# Side-chain replacements in a nanobody against a response regulator

The target is a response regulator transcription factor from Actinomycetes, possibly just one domain of it.

Target sequence: MGAAREVLLAEPGLDREACAAVVAGAGLPRPPRAWPCELTDREVDVLRLAARGLTNRAIAGALGVAERTVGHHLAHVYDKTGRRTRAGAAVFAMEHGLLPG

The binder is a nanobody of 126 residues.

Starting sequence: QVQLQESGGGLVQAGGSLRLSCAASERISSIQQMGWFRQGPGKEREFAAAIFLIVDETYYADSVKGRFTISRDNDKNTVYLQMNSLKPDDTAVYYCAAARYISFSYYDSEDYYDYWGQGTQVTVSS

Predicted starting complex, target first:
């Protein structure tokens, strides 16, 4: 249990297409979040920082991933949300309560 | 190696205030997230507050919202926890923690944090 929990918490790029809290009933330490448009935890991390105006380089440094990886996550965010710009993605984040506030 | 030192703990009456400090022993150029956890008598350690340093955003456990404020010193590697309206249930050892990278999903999980202080005791008398 502990090892599986650590893998889930520490594994960048873990694809969590969890739909709802029902999946969370499998005894894992933290239920997967049900993000809009099937966004993964990592894609939401990138989206939230991008919405704050951080460059891909700054996002990469904050998340501990390569800049290229940030670019891939943003591309997926655009595909999944139907937004084509950072401004559009930021509006999406605000509309769906993904920004603190 | 990063070392964290908490200070400011002590004995205070219910309704009082304390301010905890957490200082890094050396410059932490890659630390992006800091938090406070606490462990009351006979309880498991629990999340109290976190701050994301690059975006200056803060998060709180429900049990402390409105009473505790996490902040940082822009010119120092120091994070603070201002604790107001203290209750006996706030009695705990308070631990400062730091992580190299941020996570909006796991900021409240102790397993996410890489570095830990030794803790400072806060005792709230009724």
């Amino acid at each position: 249990m502990g090892a599986a929990r650590e893998v889930l918490l520490a594994e960048p790029g873990l694809d969590r297409e969890a739909c709802a809290a029902v999946v969370a009933g499998a005894g894992l330490p933290r239920p997967p979040r049900a993000w809009p448009c099937e966004l993964t935890d990592r894609e939401v991390d990138v989206l939230r920082l991008a919405a704050r105006g951080l460059t891909n380089r700054a996002i990469a440094g904050a998340l501990g991933v390569a800049e290229r990886t940030v670019g891939h996550h943003l591309a997926h965010v655009y595909d999944k949300t139907g937004r084509r710009t950072r401004a559009g993605a930021a509006v999406f984040a605000m509309e769906h309560g993904l920004l603190p506030g | 190696q990063v070392q964290l030192q908490e200070s400011g703990g002590g004995l205070v009456q219910a309704g009082g205030s304390l301010r905890l400090s957490c200082a890094a022993s050396e410059r932490i150029s890659s630390i992006q997230q800091m938090g406070w956890f606490r462990q009351g008598p006979g309880k498991e350690r629990e999340f109290a507050a976190a701050i994301f340093l690059i975006v200056d955003e803060t998060y709180y456990a429900d049990s402390v919202k409105g009473r505790f404020t996490i902040s940082r010193d822009n010119d120092k590697n120091t994070v603070y926890l201002q604790m107001n309206s203290l209750k006996p249930d706030d009695t705990a050892v308070y631990y400062c923690a730091a992580a190299r990278y941020i996570s909006f999903s796991y900021y409240d999980s102790e397993d996410y944090y890489d570095y830990w202080g030794q803790g400072t005791q806060v005792t709230v008398s009724s």

Numbering runs sequentially along each chain, without an antibody scheme. The site is largely helical, mixing charged target residues (Asp41, Asp45, Arg48, Arg52) with nonpolar ones (Leu49, Ala62, Leu63), and is flanked by loops carrying Arg30, Leu54, Gly64 and Pro100.

All structures and binding effects here are computed, and would need experiments to confirm them. Each candidate is built on and compared with the reference, meaning the best design so far.

## p.Glu57Trp

Problem: Is the p.Glu57Trp candidate predicted to bind better or worse than the reference?

Solution: Better. In the binder's CDR2, Glu57 forms a salt bridge with target Arg52. Tryptophan gives that up but lies against target Arg48, Arg52, Leu99 and Pro100. Its broad ring probably suits both the arginines and the nonpolar loop residues. This candidate becomes the reference.

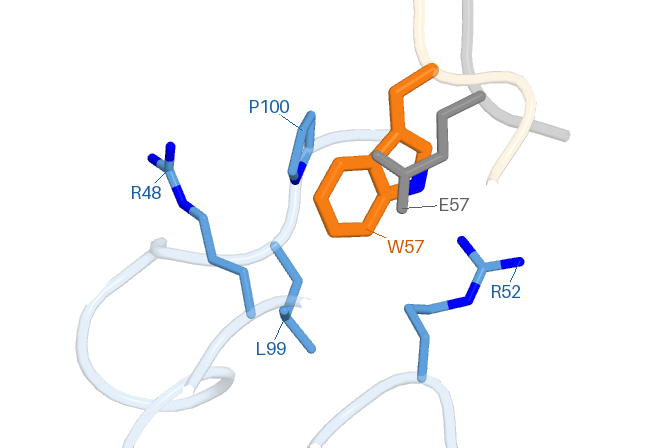
The close-up shows p.Glu57Trp, old side chain gray and new orange, with target Arg48, Arg52, Leu99 and Pro100 in blue. Only one of the repeated predictions is pictured each time, with dashes for its possible hydrogen bonds; the text follows the consensus of the predictions, so the two can differ.

## p.Gln32Ile and p.Tyr101Arg

Problem: Determine whether predicted binding rises after p.Gln32Ile and p.Tyr101Arg.

Solution: No, it falls sharply. Binder Gln32 (CDR1) and Tyr101 (CDR3) both touch target Ala62, and the tyrosine also covers Leu63 and Gly64. The candidate cannot be placed reliably on the target. Arginine may suit this uncharged patch poorly, but either replacement could be responsible. Neither is kept.

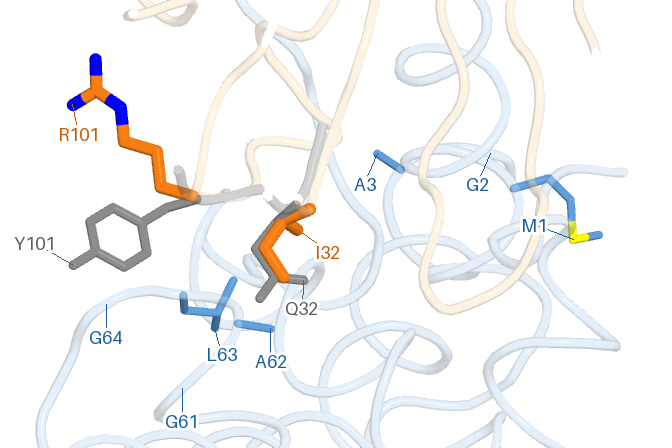
Replacements p.Tyr101Arg and p.Gln32Ile appear with target Ala62, Leu63 and Gly64.

## p.Tyr106Gln and p.Asp111Phe

Problem: Say we introduce p.Tyr106Gln and p.Asp111Phe. Gain, loss or no real change in predicted binding?

Solution: No real change. In CDR3, binder Tyr106 only grazes target Asp41, while Asp111 has no lasting partner. Neither new side chain engages the target, so little seems to be at stake. The reference stands.

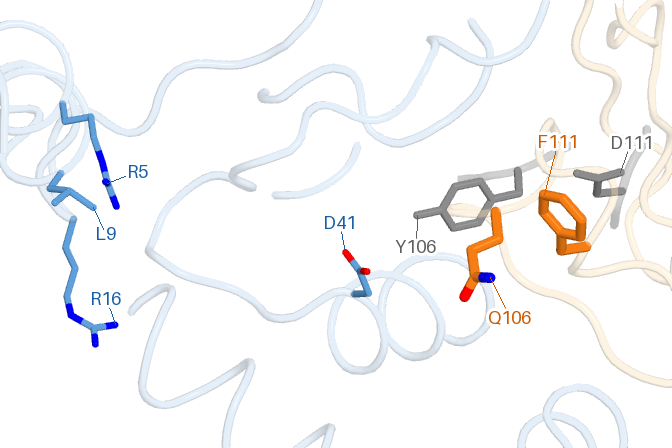
Replacements p.Tyr106Gln and p.Asp111Phe appear with target Arg5, Arg16 and Asp41.

## p.Phe104Tyr and p.Tyr113Lys

Problem: With p.Phe104Tyr and p.Tyr113Lys, is predicted binding better, worse or the same?

Solution: Far worse. In CDR3, binder Phe104 nestles against target Asp45, Arg48 and Leu49, whereas Tyr113 stays clear of the target. No trustworthy bound arrangement emerges for the candidate. The added hydroxyl may not fit, or the lysine may disturb the loop. Both are discarded.

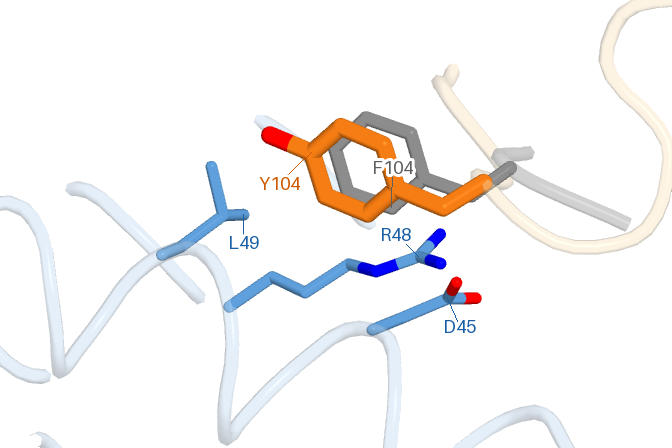
Replacement p.Phe104Tyr appears with target Asp45, Arg48 and Leu49.

## p.Gln32Tyr and p.Trp57Glu

Problem: What would you expect p.Gln32Tyr and p.Trp57Glu to do to binding strength?

Solution: Probably weaken it. Binder Tyr32 keeps the contact with target Ala62 and adds Gly61. The restored Glu57 forms salt bridges with target Arg48 and Arg52 but leaves Leu99 and Pro100. Together with the first candidate, this suggests that coverage matters more here than charge pairing. The reference keeps Gln32 and Trp57.

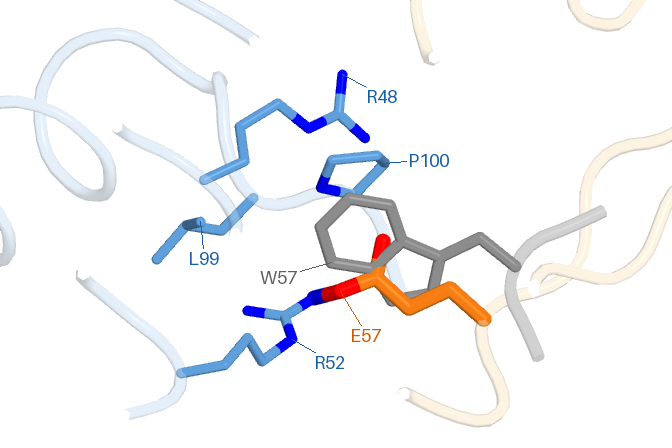
Replacement p.Trp57Glu appears with target Arg48, Arg52, Leu99 and Pro100.

## p.Ser105Asp

Problem: Before ordering p.Ser105Asp, should we expect better or worse binding?

Solution: Neither; the prediction is about the same. Binder Ser105 in CDR3 hydrogen-bonds to target Asp41 and, through backbone, to Arg30. Aspartate instead touches target Trp35 and forms a salt bridge with Arg48, but sits near the acidic Asp41 and Asp45. Gains and losses plausibly cancel, and serine stays.

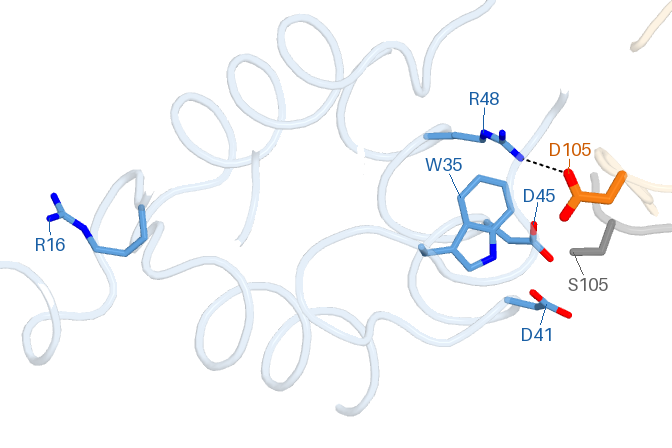
Replacement p.Ser105Asp appears with target Trp35, Asp41, Asp45 and Arg48.

## p.Ile102Thr and p.Asp114Asn

Problem: Determine whether predicted binding rises after p.Ile102Thr and p.Asp114Asn.

Solution: No, it falls. Like the isoleucine, binder Thr102 in CDR3 touches target Leu63 and shares a backbone hydrogen bond with Ala62. Binder position 114 has no regular partner either way, but Asp108 loses its salt bridge to target Arg30. A smaller, more polar residue may suit the leucine less well, though the pair leaves the cause open. Neither is adopted.

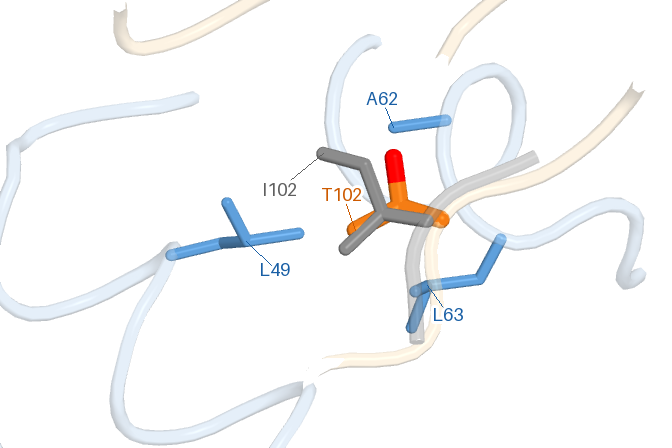
Replacement p.Ile102Thr appears with target Leu49, Ala62 and Leu63.

## p.Tyr112Asp

Problem: Say we introduce p.Tyr112Asp. Gain, loss or no real change in predicted binding?

Solution: No real change. The binder settles somewhat differently, but neither residue at this CDR3 position holds on to the target, which may explain the tolerance. The reference is unchanged.

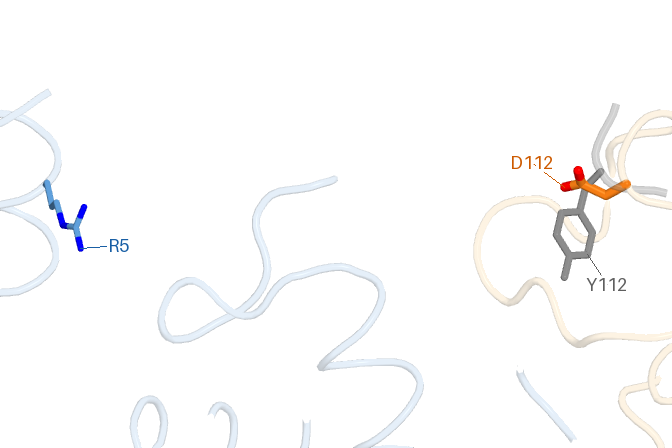
Replacement p.Tyr112Asp appears with target Arg5.

## p.Tyr101His

Problem: With p.Tyr101His, is predicted binding better, worse or the same?

Solution: About the same. Binder His101 covers target Ala62, Leu63 and Gly64, just as tyrosine does. A flat aromatic ring seems sufficient here, without tyrosine's hydroxyl. Tyr101 remains in the reference.

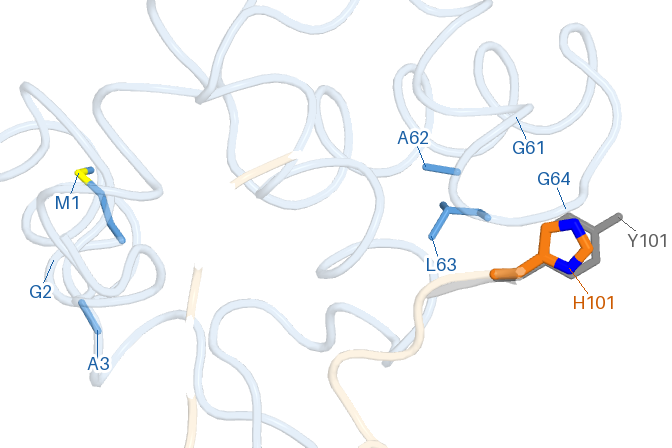
Replacement p.Tyr101His appears with target Ala62, Leu63 and Gly64.

## p.Ser109Arg and p.Asp111Gly

Problem: What would you expect p.Ser109Arg and p.Asp111Gly to do to binding strength?

Solution: Probably strengthen it. Neither original CDR3 residue engages the target consistently. The binder now repositions: Gly111 makes a backbone hydrogen bond to target Arg5, Val55 makes one to target Arg52, and Tyr101 reaches target Arg16.

Less favorably, binder Arg109 and Arg100 approach the like charges of target Arg30 and Arg16 respectively, and Trp57 leaves target Leu99. Glycine's flexibility may permit the new fit, but credit belongs to the pair. Both enter the reference.

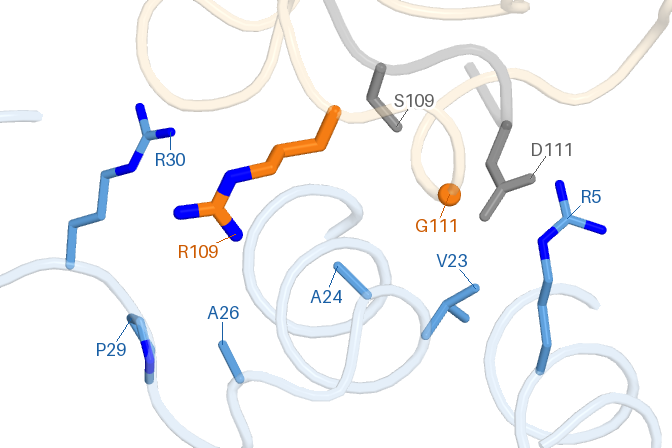
Replacements p.Ser109Arg and p.Asp111Gly appear with target Arg5, Pro29 and Arg30.

## p.Tyr59Arg and p.Ser103Leu

Problem: Before ordering p.Tyr59Arg with p.Ser103Leu, should we expect better or worse binding?

Solution: Worse, by prediction. Binder Arg59 in CDR2 keeps tyrosine's contact with target Pro100 but brings positive charge near Arg48. In CDR3, Leu103 loses serine's hydrogen bond to target Glu17. As the binder moves, Trp57 regains target Leu99, while Tyr101 leaves target Arg16 and Ala62. Repulsion and the lost bond could both contribute. The pair is dropped.

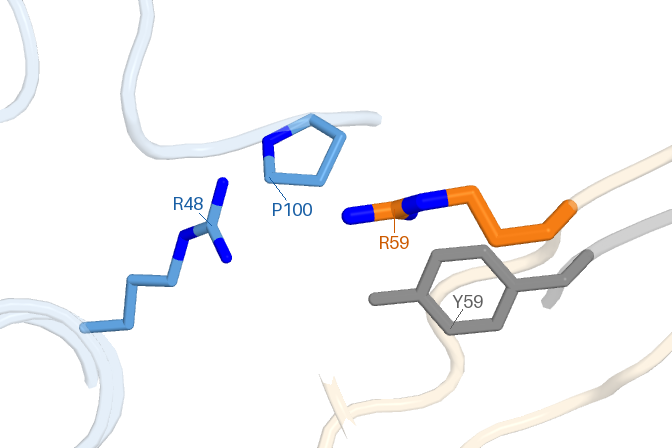
Replacement p.Tyr59Arg appears with target Arg48 and Pro100.

## p.Asp114Leu

Problem: Determine whether predicted binding rises after p.Asp114Leu.

Solution: No, it falls. In the current reference, binder Asp114 in CDR3 forms salt bridges with target Arg5 and Arg16. Leucine merely rests against Arg5. Binder Ile54 gains target Ala62, but Tyr101 loses target Arg16 and Ser103 loses its bond to target Glu17. The acid probably helps secure this arrangement, and it stays.

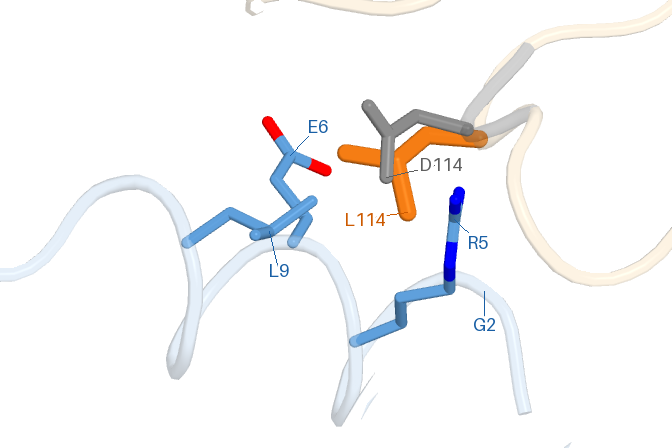
Replacement p.Asp114Leu appears with target Arg5, Glu6 and Leu9, the old binder overlaid on the new pose.

## p.Gln33Ile and p.Ser103Arg

Problem: Say we introduce p.Gln33Ile and p.Ser103Arg. Gain, loss or no real change in predicted binding?

Solution: Gain. Binder position 33 in CDR1 stays off the target before and after. Binder position 103 trades its hydrogen bond with target Glu17 for contact with Arg42, despite their shared positive charge.

In the adjusted pose, binder Ile102 gains a backbone hydrogen bond to target Arg42 and Trp57 recovers target Leu99. Binder Arg100 moves away from target Arg16, while Tyr101 leaves target Arg16 and Ala62. The overall fit may explain the gain, which cannot be assigned to either replacement. Both join the reference.

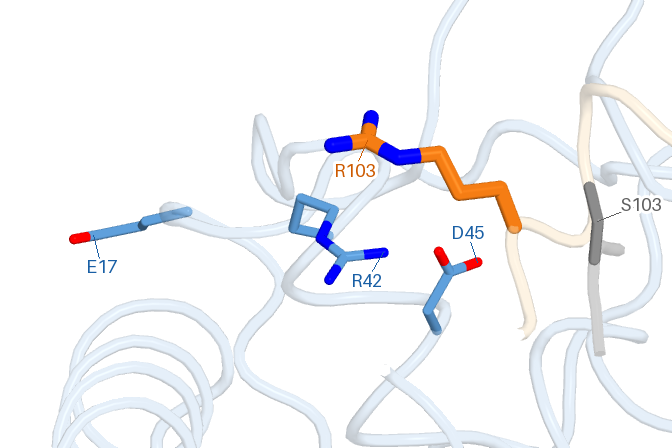
Replacement p.Ser103Arg appears with target Glu17, Arg42 and Asp45.

## p.Trp57Met

Problem: With p.Trp57Met, is predicted binding better, worse or the same?

Solution: Far worse. Binder Met57 retains target Arg52 and Pro100 but loses Arg48 and Leu99, and the binder changes position. A slender, flexible chain apparently cannot cover what tryptophan spans, even though it is hydrophobic. Tryptophan stays.

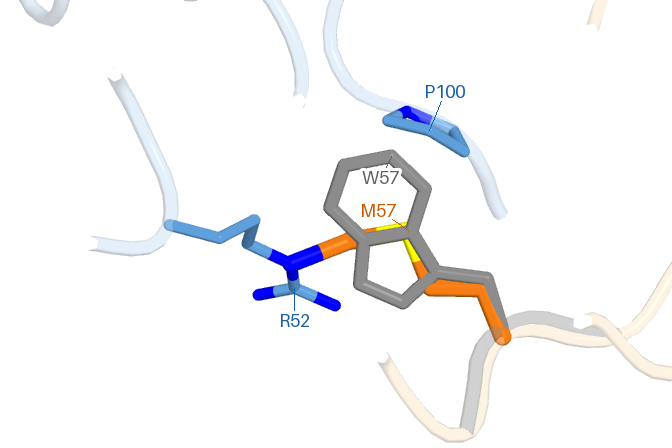
Replacement p.Trp57Met appears with target Arg52 and Pro100, the old binder overlaid on the new pose.

## p.Arg100Gln and p.Tyr101Gly

Problem: What would you expect p.Arg100Gln and p.Tyr101Gly to do to binding strength?

Solution: Probably weaken it greatly. Binder position 100 in CDR3 only brushes target Ala62 with either residue. Binder Tyr101 lies against target Leu63 and Gly64, whereas glycine scarcely reaches Ala62 and Leu63. The missing ring is the likelier cause, though it is not tested alone. Neither replacement is kept.

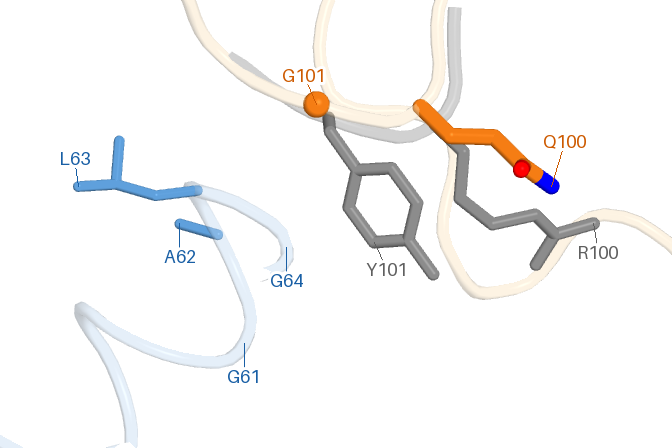
Replacements p.Tyr101Gly and p.Arg100Gln appear with target Ala62, Leu63 and Gly64.

## p.Tyr59Arg and p.Tyr101Met

Problem: Before ordering p.Tyr59Arg with p.Tyr101Met, should we expect better or worse binding?

Solution: Much worse, by prediction. Binder Arg59 meets target Pro100 more fully than tyrosine does, but again approaches the positive Arg48. Binder Met101 keeps target Gly64 and loses Leu63, while Ile102 slips off target Leu49. Both repulsion and poorer nonpolar contact may matter. The reference stands.

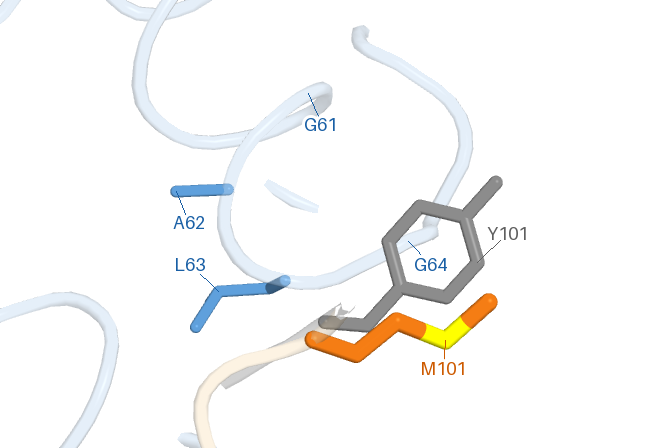
Replacement p.Tyr101Met appears with target Ala62, Leu63 and Gly64.

## p.Arg109Lys

Problem: Determine whether predicted binding rises after p.Arg109Lys.

Solution: No, it stays about level. Binder Arg109 sits near the like charge of target Arg30, while lysine finds no lasting partner. Arginine itself therefore seems inessential, although the reference retains it.

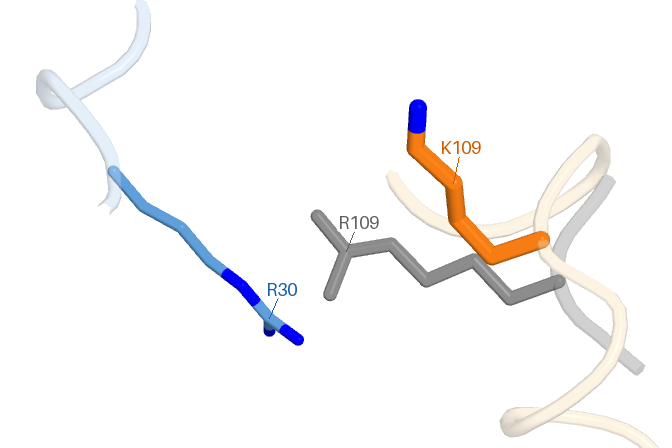
Replacement p.Arg109Lys appears with target Arg30.

## p.Trp57Phe and p.Arg103Glu

Problem: Say we introduce p.Trp57Phe and p.Arg103Glu. Gain, loss or no real change in predicted binding?

Solution: A large loss. Binder Phe57 keeps target Arg52 and Pro100 but misses Arg48 and Leu99, as methionine does. Binder Glu103 leaves target Arg42 for Met1 rather than forming a salt bridge.

The binder reseats, with Val55 touching target Leu49, and target Arg30 gaining a backbone hydrogen bond from binder Ser105 and a salt bridge from binder Asp108. These evidently do not compensate. The smaller ring may be too narrow, but the charge reversal could also contribute. Neither is adopted.

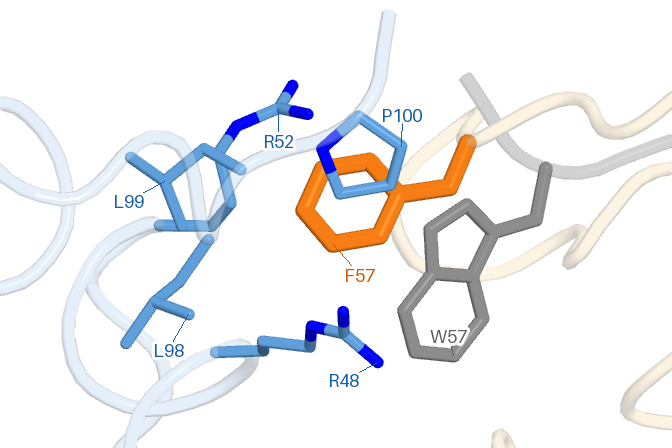
Replacement p.Trp57Phe appears with target Arg48, Arg52, Leu99 and Pro100.

## The resulting design

The best design carries p.Gln33Ile, p.Glu57Trp, p.Ser103Arg, p.Ser109Arg and p.Asp111Gly. It is predicted to bind far better than the start, with a confidently modelled interface.

Final sequence: QVQLQESGGGLVQAGGSLRLSCAASERISSIQIMGWFRQGPGKEREFAAAIFLIVDWTYYADSVKGRFTISRDNDKNTVYLQMNSLKPDDTAVYYCAAARYIRFSYYDREGYYDYWGQGTQVTVSS

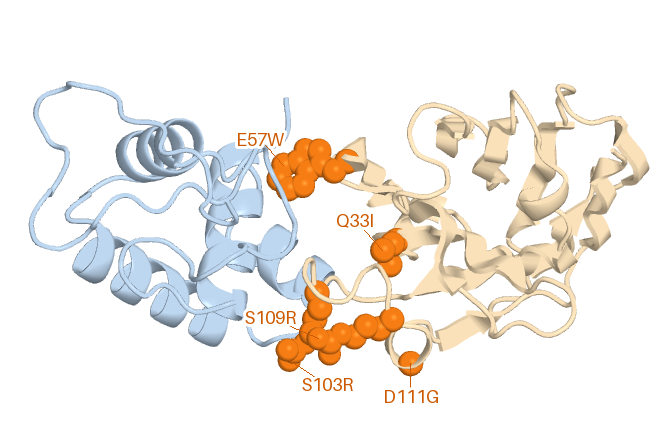
The whole final complex shows the target in pale blue and the binder in pale orange, with changed side chains as orange spheres.

## What this target wants from a binder

The predictions most clearly favor tryptophan at binder position 57, spanning target Arg48, Arg52, Leu99 and Pro100. Nearby, binder Ile54 meets target Leu54, and Val55 makes a backbone hydrogen bond to target Arg52.

In CDR3, they favor tyrosine or histidine at binder position 101, over target Leu63 and Gly64. Binder Ile102 contributes nonpolar contact with target Leu49 and Leu63, plus backbone bonds to Arg42 and Ala62. Binder Phe104 covers target Asp45, Arg48 and Leu49. Both look worth preserving, although each is only replaced as part of a pair. Binder Arg103 and Gly111 are likewise favored only alongside their partner replacements, while positions 105, 106, 109 and 112 tolerate the alternatives tried.

The predictions discourage smaller side chains at binder position 57, leucine in place of Asp114 and, less certainly, nonaromatic residues at 101 or arginine at 59. Overall, they favor broad side-chain coverage and backbone hydrogen bonds over simple charge matching.